# Side-chain changes in a minibinder against a SpoIIAA-like protein

The target was a SpoIIAA-like protein from Alphaproteobacteria.

Target sequence: MFEILAESTPDILAIRISGKLDKSDYDRLHPWLDQRLHEQPRPAMLIVMEDFRGWDSLGAVVEDIKLDMAHHDDLRRIAMVGDQAWQKWMAMIAVPFVSAEIRYFDANEIDLARIWLRGSGNGNG

Starting binder sequence: GLKEVPEFLLEMALTLQYYKNDEKKYREKLKEYKEKLKKKKKEEKDPYLKEIYQLFIERLEEKLQ

Predicted complex (target, then binder):
Amino acid sequence: MFEILAESTPDILAIRISGKLDKSDYDRLHPWLDQRLHEQPRPAMLIVMEDFRGWDSLGAVVEDIKLDMAHHDDLRRIAMVGDQAWQKWMAMIAVPFVSAEIRYFDANEIDLARIWLRGSGNGNG
Amino acid sequence: GLKEVPEFLLEMALTLQYYKNDEKKYREKLKEYKEKLKKKKKEEKDPYLKEIYQLFIERLEEKLQ
């Protein structure tokens, strides 16, 4: 399952993923992300992995890769927050194929992830 | 099996990151992995795995432009 987090803004998108992702999750995620990217170029993104156990099928994996490749130059920073080592290794596969700066944070570091996504460019708000 | 596909993709990603600041070696590895992916796609029977290989082939071709 994926969920759009209430803290999501046009400049810093935020989602939670949990359980196993399927093709129907990507059928919802793809048009949502397309719309956000039309509204604001190169946003940052927070991805919170909470009890995330991977993909339910190879078809779902294909949809994930299609999404990553379609938007490989459309994000400035991606913070992935998780609690399992395999999640960090899977995130590393994307690093050379997308332009975004990608960082992995442990679940107890989510506030650091939010600070990092705001970067040096957002004054004090 | 299916575990071999993630291991290959991770090996590819780590290799490309290792050489990212060596333009000659980096482009050499891009070409090398493109050919490896084409061979894997040709030999693969599962249509989803074939599509995964094709998506990476296309991304490597973009980087070689």
């Amino acid at each position: 399952m994926f969920e759009i987090l209430a803290e999501s803004t046009p400049d810093i998108l935020a989602i939670r993923i949990s359980g196993k992702l399927d093709k129907s999750d990507y059928d919802r995620l793809h048009p949502w992300l397309d719309q956000r990217l039309h509204e604001q170029p190169r946003p940052a993104m927070l991805i919170v992995m909470e009890d995330f156990r991977g993909w339910d099928s190879l078809g779902a994996v294909v949809e994930d890769i299609k999404l990553d490749m379609a938007h490989h130059d459309d994000l400035r920073r991606i913070a992935m927050v998780g609690d399992q080592a395999w999640q960090k290794w899977m995130a590393m596969i994307a690093v050379p194929f997308v332009s975004a700066e990608i960082r992995y944070f442990d679940a107890n570091e989510i506030d650091l992830a939010r600070i990092w996504l705001r970067g040096s460019g957002n004054g004090n708000g | 099996g299916l575990k071999e596909v993630p291991e290959f993709l991770l090996e590819m990603a780590l290799t490309l990151q290792y050489y990212k600041n060596d333009e000659k070696k980096y482009r050499e590895k891009l070409k090398e992995y493109k050919e490896k992916l084409k061979k894997k796609k040709k030999e693969e029977k599962d249509p989803y795995l074939k599509e995964i290989y094709q998506l990476f082939i296309e991304r490597l071709e973009e980087k070689l432009q």

All structures and effects on binding were computed, not measured.

## The target-facing sides of helices 1 and 3

Design 1 changed binder tyrosine 48 to threonine and leucine 49 to valine, which in the model left it far worse at binding than the starting sequence, the initial reference. On helix 3, Tyr48 had covered target Leu58, Gly59 and Val62, and Leu49 had touched Leu58. The variant could not be placed reliably on the target. Shorter, β-branched side chains may have cost both reach and helix stability.

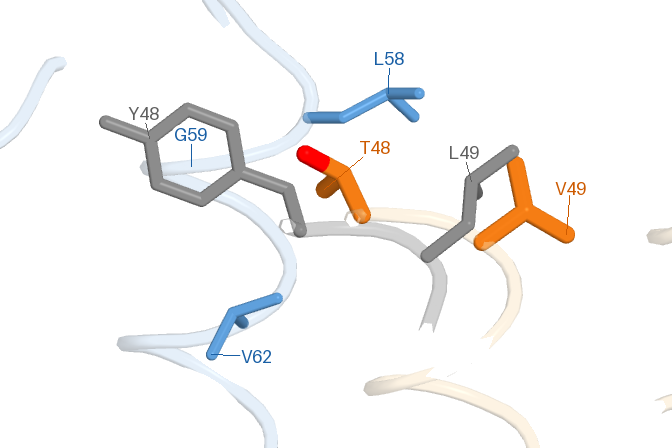
Tyrosine 48 to threonine and leucine 49 to valine beside target Leu58, Gly59 and Val62, with old side chains gray, new ones orange and target residues blue. In every panel, a dashed line is a polar contact in that particular model; the text goes by what most predictions agree on, which may be fewer bonds.

In design 2, changing leucine 10 to phenylalanine and lysine 39 to glutamate made predicted binding much weaker. Phe10 kept the leucine's contacts with target Trp89 and Ile93, while position 39, on helix 2, made no consistent contact in either form. Binder Leu9 lost target Ile93 and binder Leu2 gained target Trp86, suggesting that helix 1 had shifted, although neither change was tested alone.

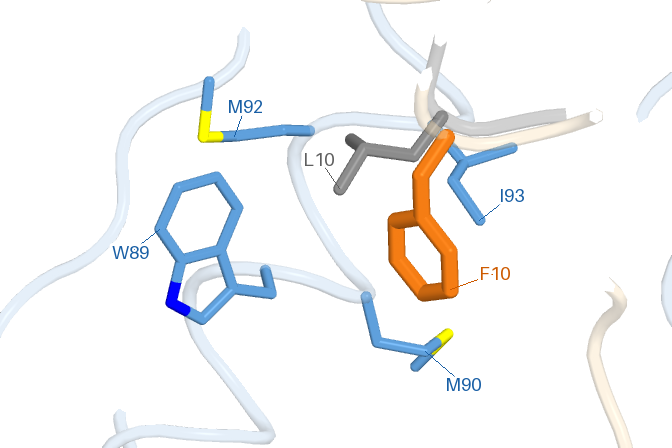
Leucine 10 to phenylalanine beside target Trp89, Met90, Met92 and Ile93.

Within design 3, alanine 13 to threonine and arginine 59 to asparagine sharply decreased the computed affinity. Ala13 had sat against target Ile93 and Pro96. Arg59 had lain along target Met69, His72 and Phe97, hydrogen bonding to His72 and the Phe97 backbone. No dependable complex emerged; threonine may have crowded a tight site, or asparagine may have fallen short of the arginine's partners.

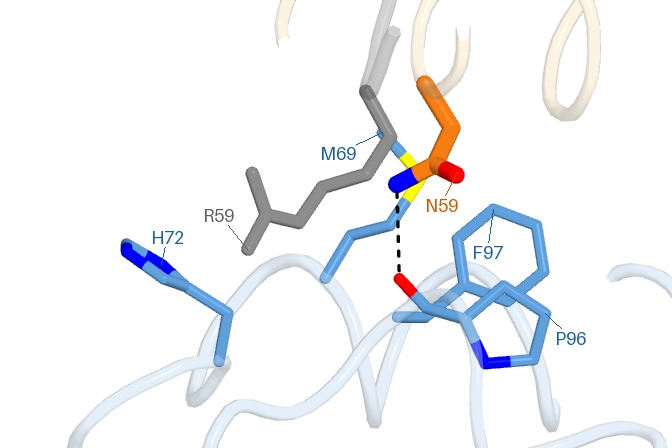
Arginine 59 to asparagine beside target Met69, His72, Pro96 and Phe97.

For design 4, glutamine 17 to methionine with tyrosine 48 to phenylalanine was predicted to hinder binding severely. Gln17 had rested on target Val95 and Pro96, and Tyr48 on the patch around target Leu58. Both changes removed polar groups, but the binder's placement became uncertain, leaving no contacts to explain the loss.

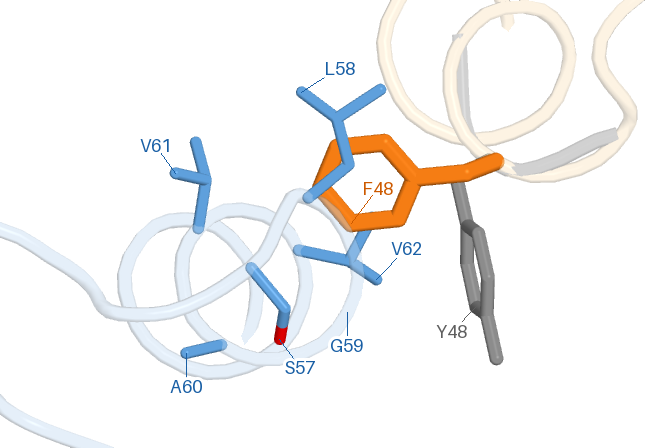
Tyrosine 48 to phenylalanine, superimposed on the earlier pose, near target Leu58, Gly59 and Val62.

## Around target Pro96 and Phe97

With leucine 2 changed to phenylalanine and leucine 16 to isoleucine, design 5 was predicted to bind more tightly and became the reference. Ile16 kept the leucine's contact with target Phe97 and added Pro96. Phe2 had no stable partner where Leu2 had touched target Leu58, and binder Lys63 stopped packing against target Phe97. The wider nonpolar contact at position 16 was a plausible but unisolated cause.

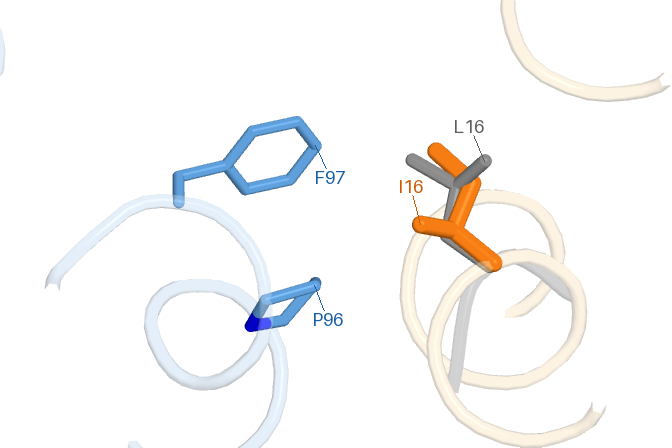
Leucine 16 to isoleucine beside target Pro96 and Phe97.

In the model of design 6, phenylalanine 56 to tyrosine and leucine 60 to phenylalanine appeared to leave the binder far worse at binding. Phe56 had nestled among target Ile65, Met69, Ile93 and Phe97; Tyr56 instead hydrogen bonded to the Ile93 backbone and met Pro96 and Phe97. Position 60 exchanged target Phe97 for a glancing contact with Pro96. Despite new contacts elsewhere, binder Leu9 and Ala13 lost target Ile93, and binder Met12 lost target Phe97, suggesting that the added bulk disturbed the central packing.

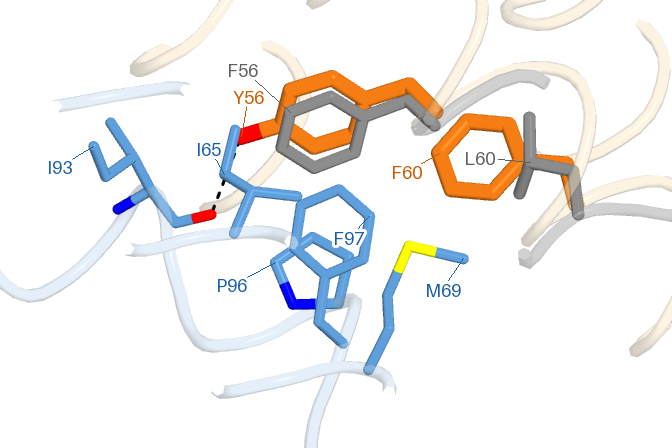
Phenylalanine 56 to tyrosine and leucine 60 to phenylalanine among target Ile65, Met69, Ile93, Pro96 and Phe97.

## The patch around target Leu58

In design 7, tyrosine 48 to methionine made modelled binding much weaker. No convincing bound arrangement was found. A flexible, nonpolar chain apparently could not replace the tyrosine over target Leu58, Gly59 and Val62.

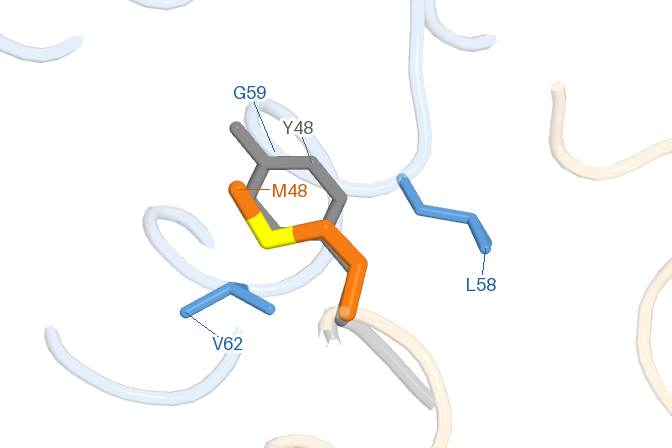
Tyrosine 48 to methionine beside target Leu58, Gly59 and Val62.

Within design 8, the change of tyrosine 48 to glutamine decreased the predicted affinity. Gln48 retained target Leu58 but lost Gly59 and Val62, which suggested that this position needed to engage the whole patch.

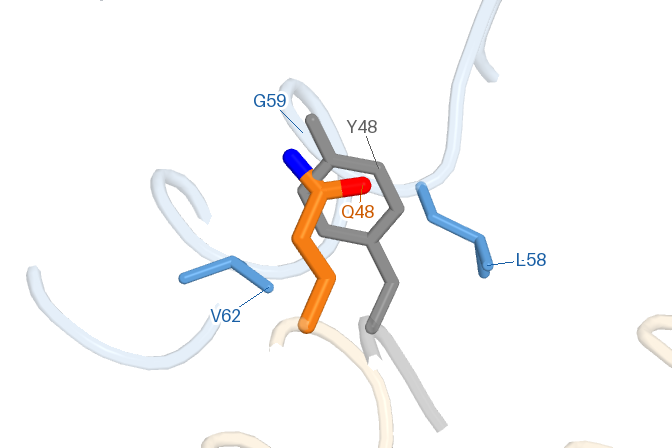
Tyrosine 48 to glutamine beside target Leu58, Gly59 and Val62.

## The flanks of the interface and the supporting helix

For design 9, proline 6 to phenylalanine was predicted to help binding greatly, and this design became the reference. Pro6 had only grazed target Ile93, whereas Phe6 lay against Trp89, Met90 and Ile93. The ring probably buried hydrophobic surface that had gone unused, and removing proline may also have steadied helix 1.

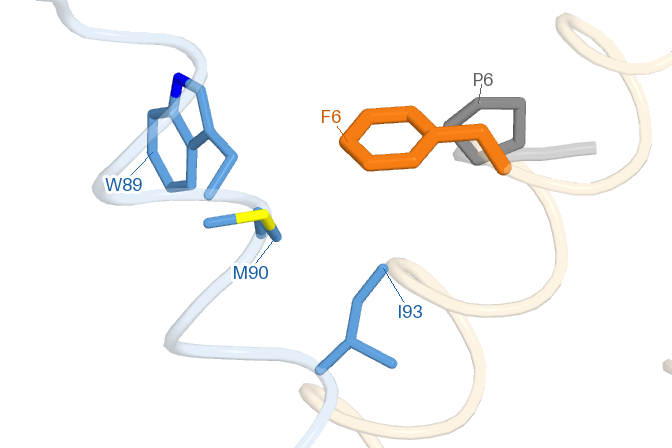
Proline 6 to phenylalanine beside target Trp89, Met90 and Ile93.

With leucine 30 changed to valine, design 10 was expected to bind more loosely. Neither residue made lasting contact with the target from helix 2, yet target Phe97 lost binder Ile16 and gained binder Lys63. The smaller side chain may have altered the support behind the binding helices.

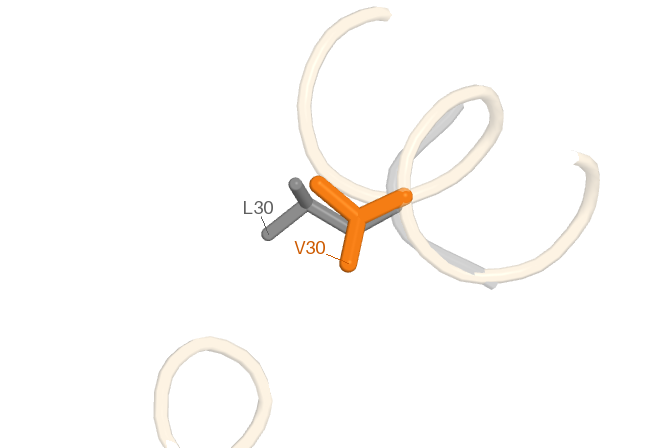
Leucine 30 to valine, with no target residue near enough to be drawn.

In the model of design 11, glutamate 62 to tyrosine left the binder worse at binding. Tyr62 packed against target His72, which Glu62 had scarcely reached. The added contact did not explain the decline.

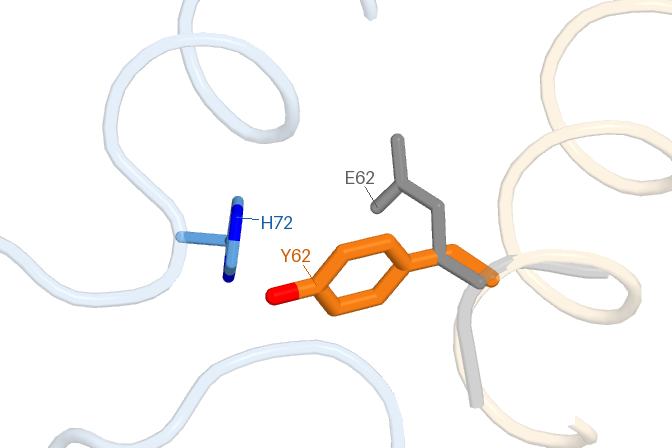
Glutamate 62 to tyrosine beside target His72.

In design 12, leucine 14 to phenylalanine and leucine 55 to glutamine made computed binding weaker. Phe14 kept target Met92 and added Trp89, Gln55 kept target Ile65 and Lys66, and binder Glu51 gained packing against that lysine. A polar amide against target Ile65 may have outweighed these gains, though the changes were not separated.

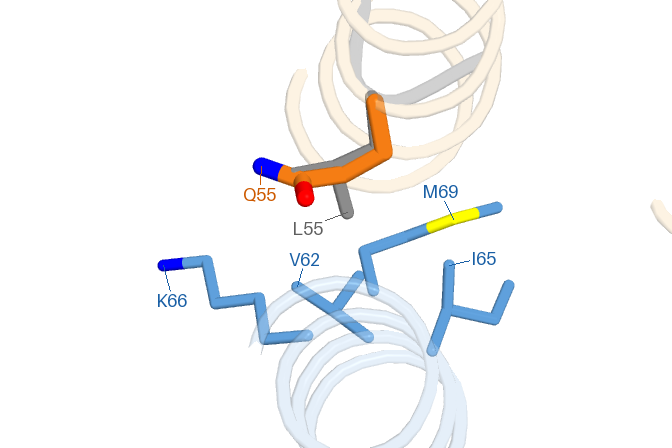
Leucine 55 to glutamine beside target Val62, Ile65, Lys66 and Met69.

## The ends of helix 3

Within design 13, tyrosine 48 to aspartate did not appreciably alter the predicted affinity, so the reference was retained. Asp48 still touched target Leu58 and Val62, and replaced packing against Gly59 with a hydrogen bond to its backbone. Carboxylates suit the free amide groups at the start of a helix, so this bond may have compensated for the lost ring.

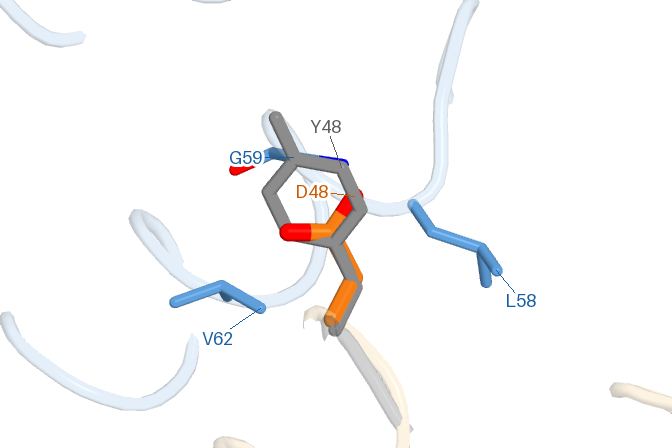
Tyrosine 48 to aspartate beside target Leu58, Gly59 and Val62.

With tyrosine 48 changed to aspartate and lysine 63 to leucine, design 14 was predicted to bind more tightly, and both changes entered the reference. Asp48 behaved as before. Leu63 gave up the lysine's hydrogen bond to the backbone of target Pro96 and settled against Phe97. Because the aspartate alone had been neutral, the gain probably came from leucine covering this aromatic side chain.

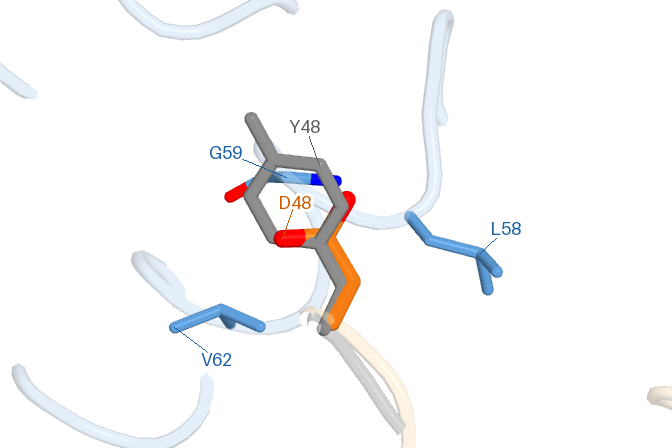
Tyrosine 48 to aspartate in design 14, with target Leu58, Gly59 and Val62.

## The middle of the interface

In the model of design 15, alanine 13 to aspartate appeared to leave the binder far worse at binding. Asp13 kept target Ile93 and Pro96 and added Phe97, and binder Gln17 gained target Pro96. However, binder Phe6 and Leu10 both lost target Trp89, and Leu10 also lost target Ile93. A larger, charged group in this nonpolar site probably displaced helix 1.

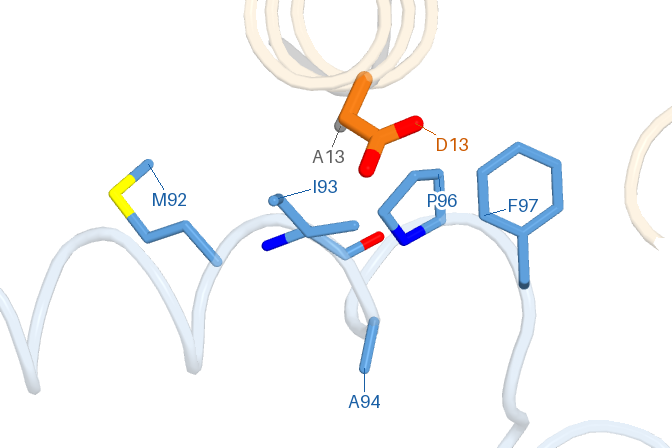
Alanine 13 to aspartate among target Met92, Ile93, Ala94, Pro96 and Phe97.

In design 16, phenylalanine 56 to tyrosine and glutamate 62 to tyrosine made predicted binding weaker. Tyr56 held target Ile65, Met69 and Phe97 but lost Ile93, while Tyr62 again made fuller contact with target His72. A hydroxyl at position 56 may have suited its nonpolar surroundings poorly, but Tyr62 alone had already been unfavorable.

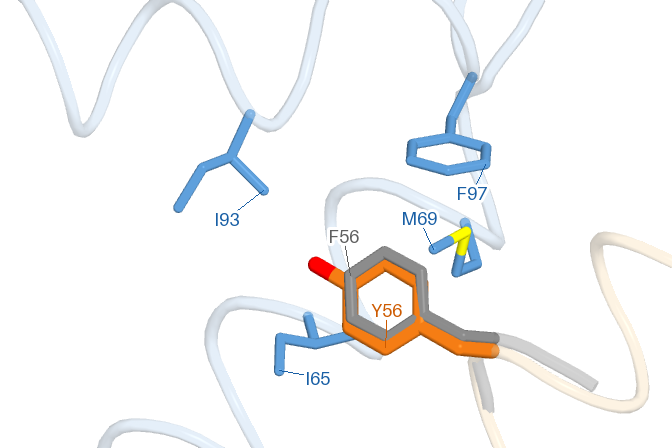
Phenylalanine 56 to tyrosine among target Ile65, Met69, Ile93 and Phe97.

For design 17, leucine 55 to glutamine with arginine 59 to proline was predicted to hinder binding severely. Leu55 had lain against target Ile65 and Lys66, and Arg59 had engaged target Met69, His72 and Phe97; the variant had no trustworthy placement. Proline could not supply the arginine's hydrogen bonds and may have distorted helix 3, with Gln55 possibly adding to the loss.

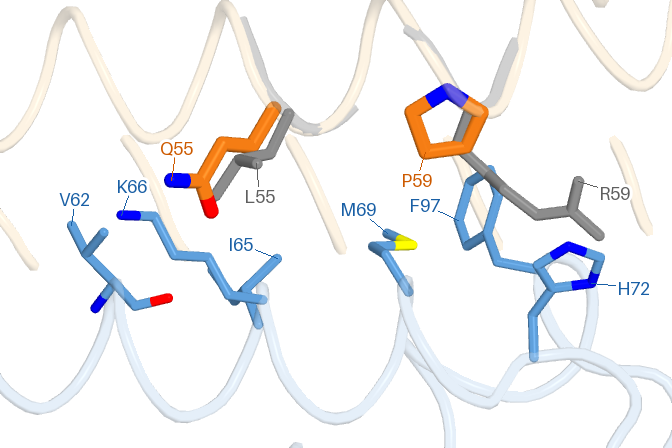
Arginine 59 to proline and leucine 55 to glutamine, superimposed on the earlier pose, near target Ile65, Lys66, Met69, His72 and Phe97.

## The interface as a whole

Design 14 was the best overall, with a confidently modelled interface and far better predicted binding than the start. It carried leucine 2 to phenylalanine, proline 6 to phenylalanine, leucine 16 to isoleucine, tyrosine 48 to aspartate and lysine 63 to leucine. In this complex, binder Phe2 did reach target Leu58.

Final binder sequence: GFKEVFEFLLEMALTIQYYKNDEKKYREKLKEYKEKLKKKKKEEKDPDLKEIYQLFIERLEELLQ

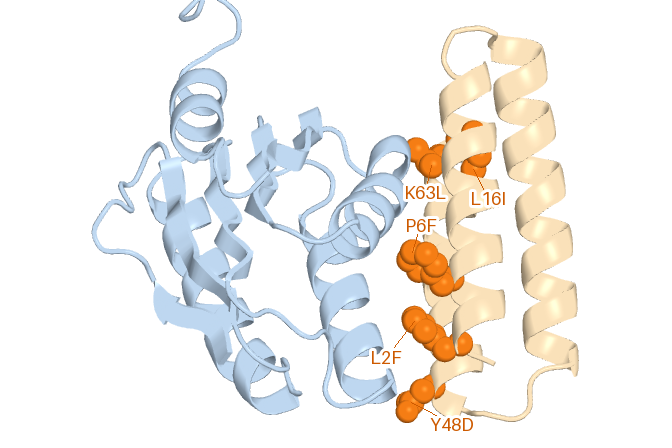
The final complex, with the target pale blue, the binder pale orange and side chains differing from the start as orange spheres.

The predictions favored a largely hydrophobic binder face. On helix 1, aromatic Phe6 and aliphatic Leu10 covered target Trp89 and Ile93, small Ala13 fitted against target Ile93 and Pro96, and Ile16 met target Pro96 and Phe97. On helix 3, Ile52, Leu55 and Phe56 covered target Ile65, while Phe56, Leu60 and Leu63 gathered around target Phe97. Polar groups fitted where they had specific partners, as long Arg59 did with target His72 and the Phe97 backbone. Position 48 accepted tyrosine or aspartate, each engaging target Leu58, Gly59 and Val62.

The predictions disfavored aspartate at binder position 13, methionine or glutamine at 48, tyrosine at 62 and valine at the supporting position 30. Paired changes argued less directly against enlarging Leu10 or Leu60, adding polarity at 55 or 56, and replacing Arg59. Added contact alone was insufficient; it was most clearly favored when a nonpolar side chain covered nonpolar target surface and left the existing packing intact.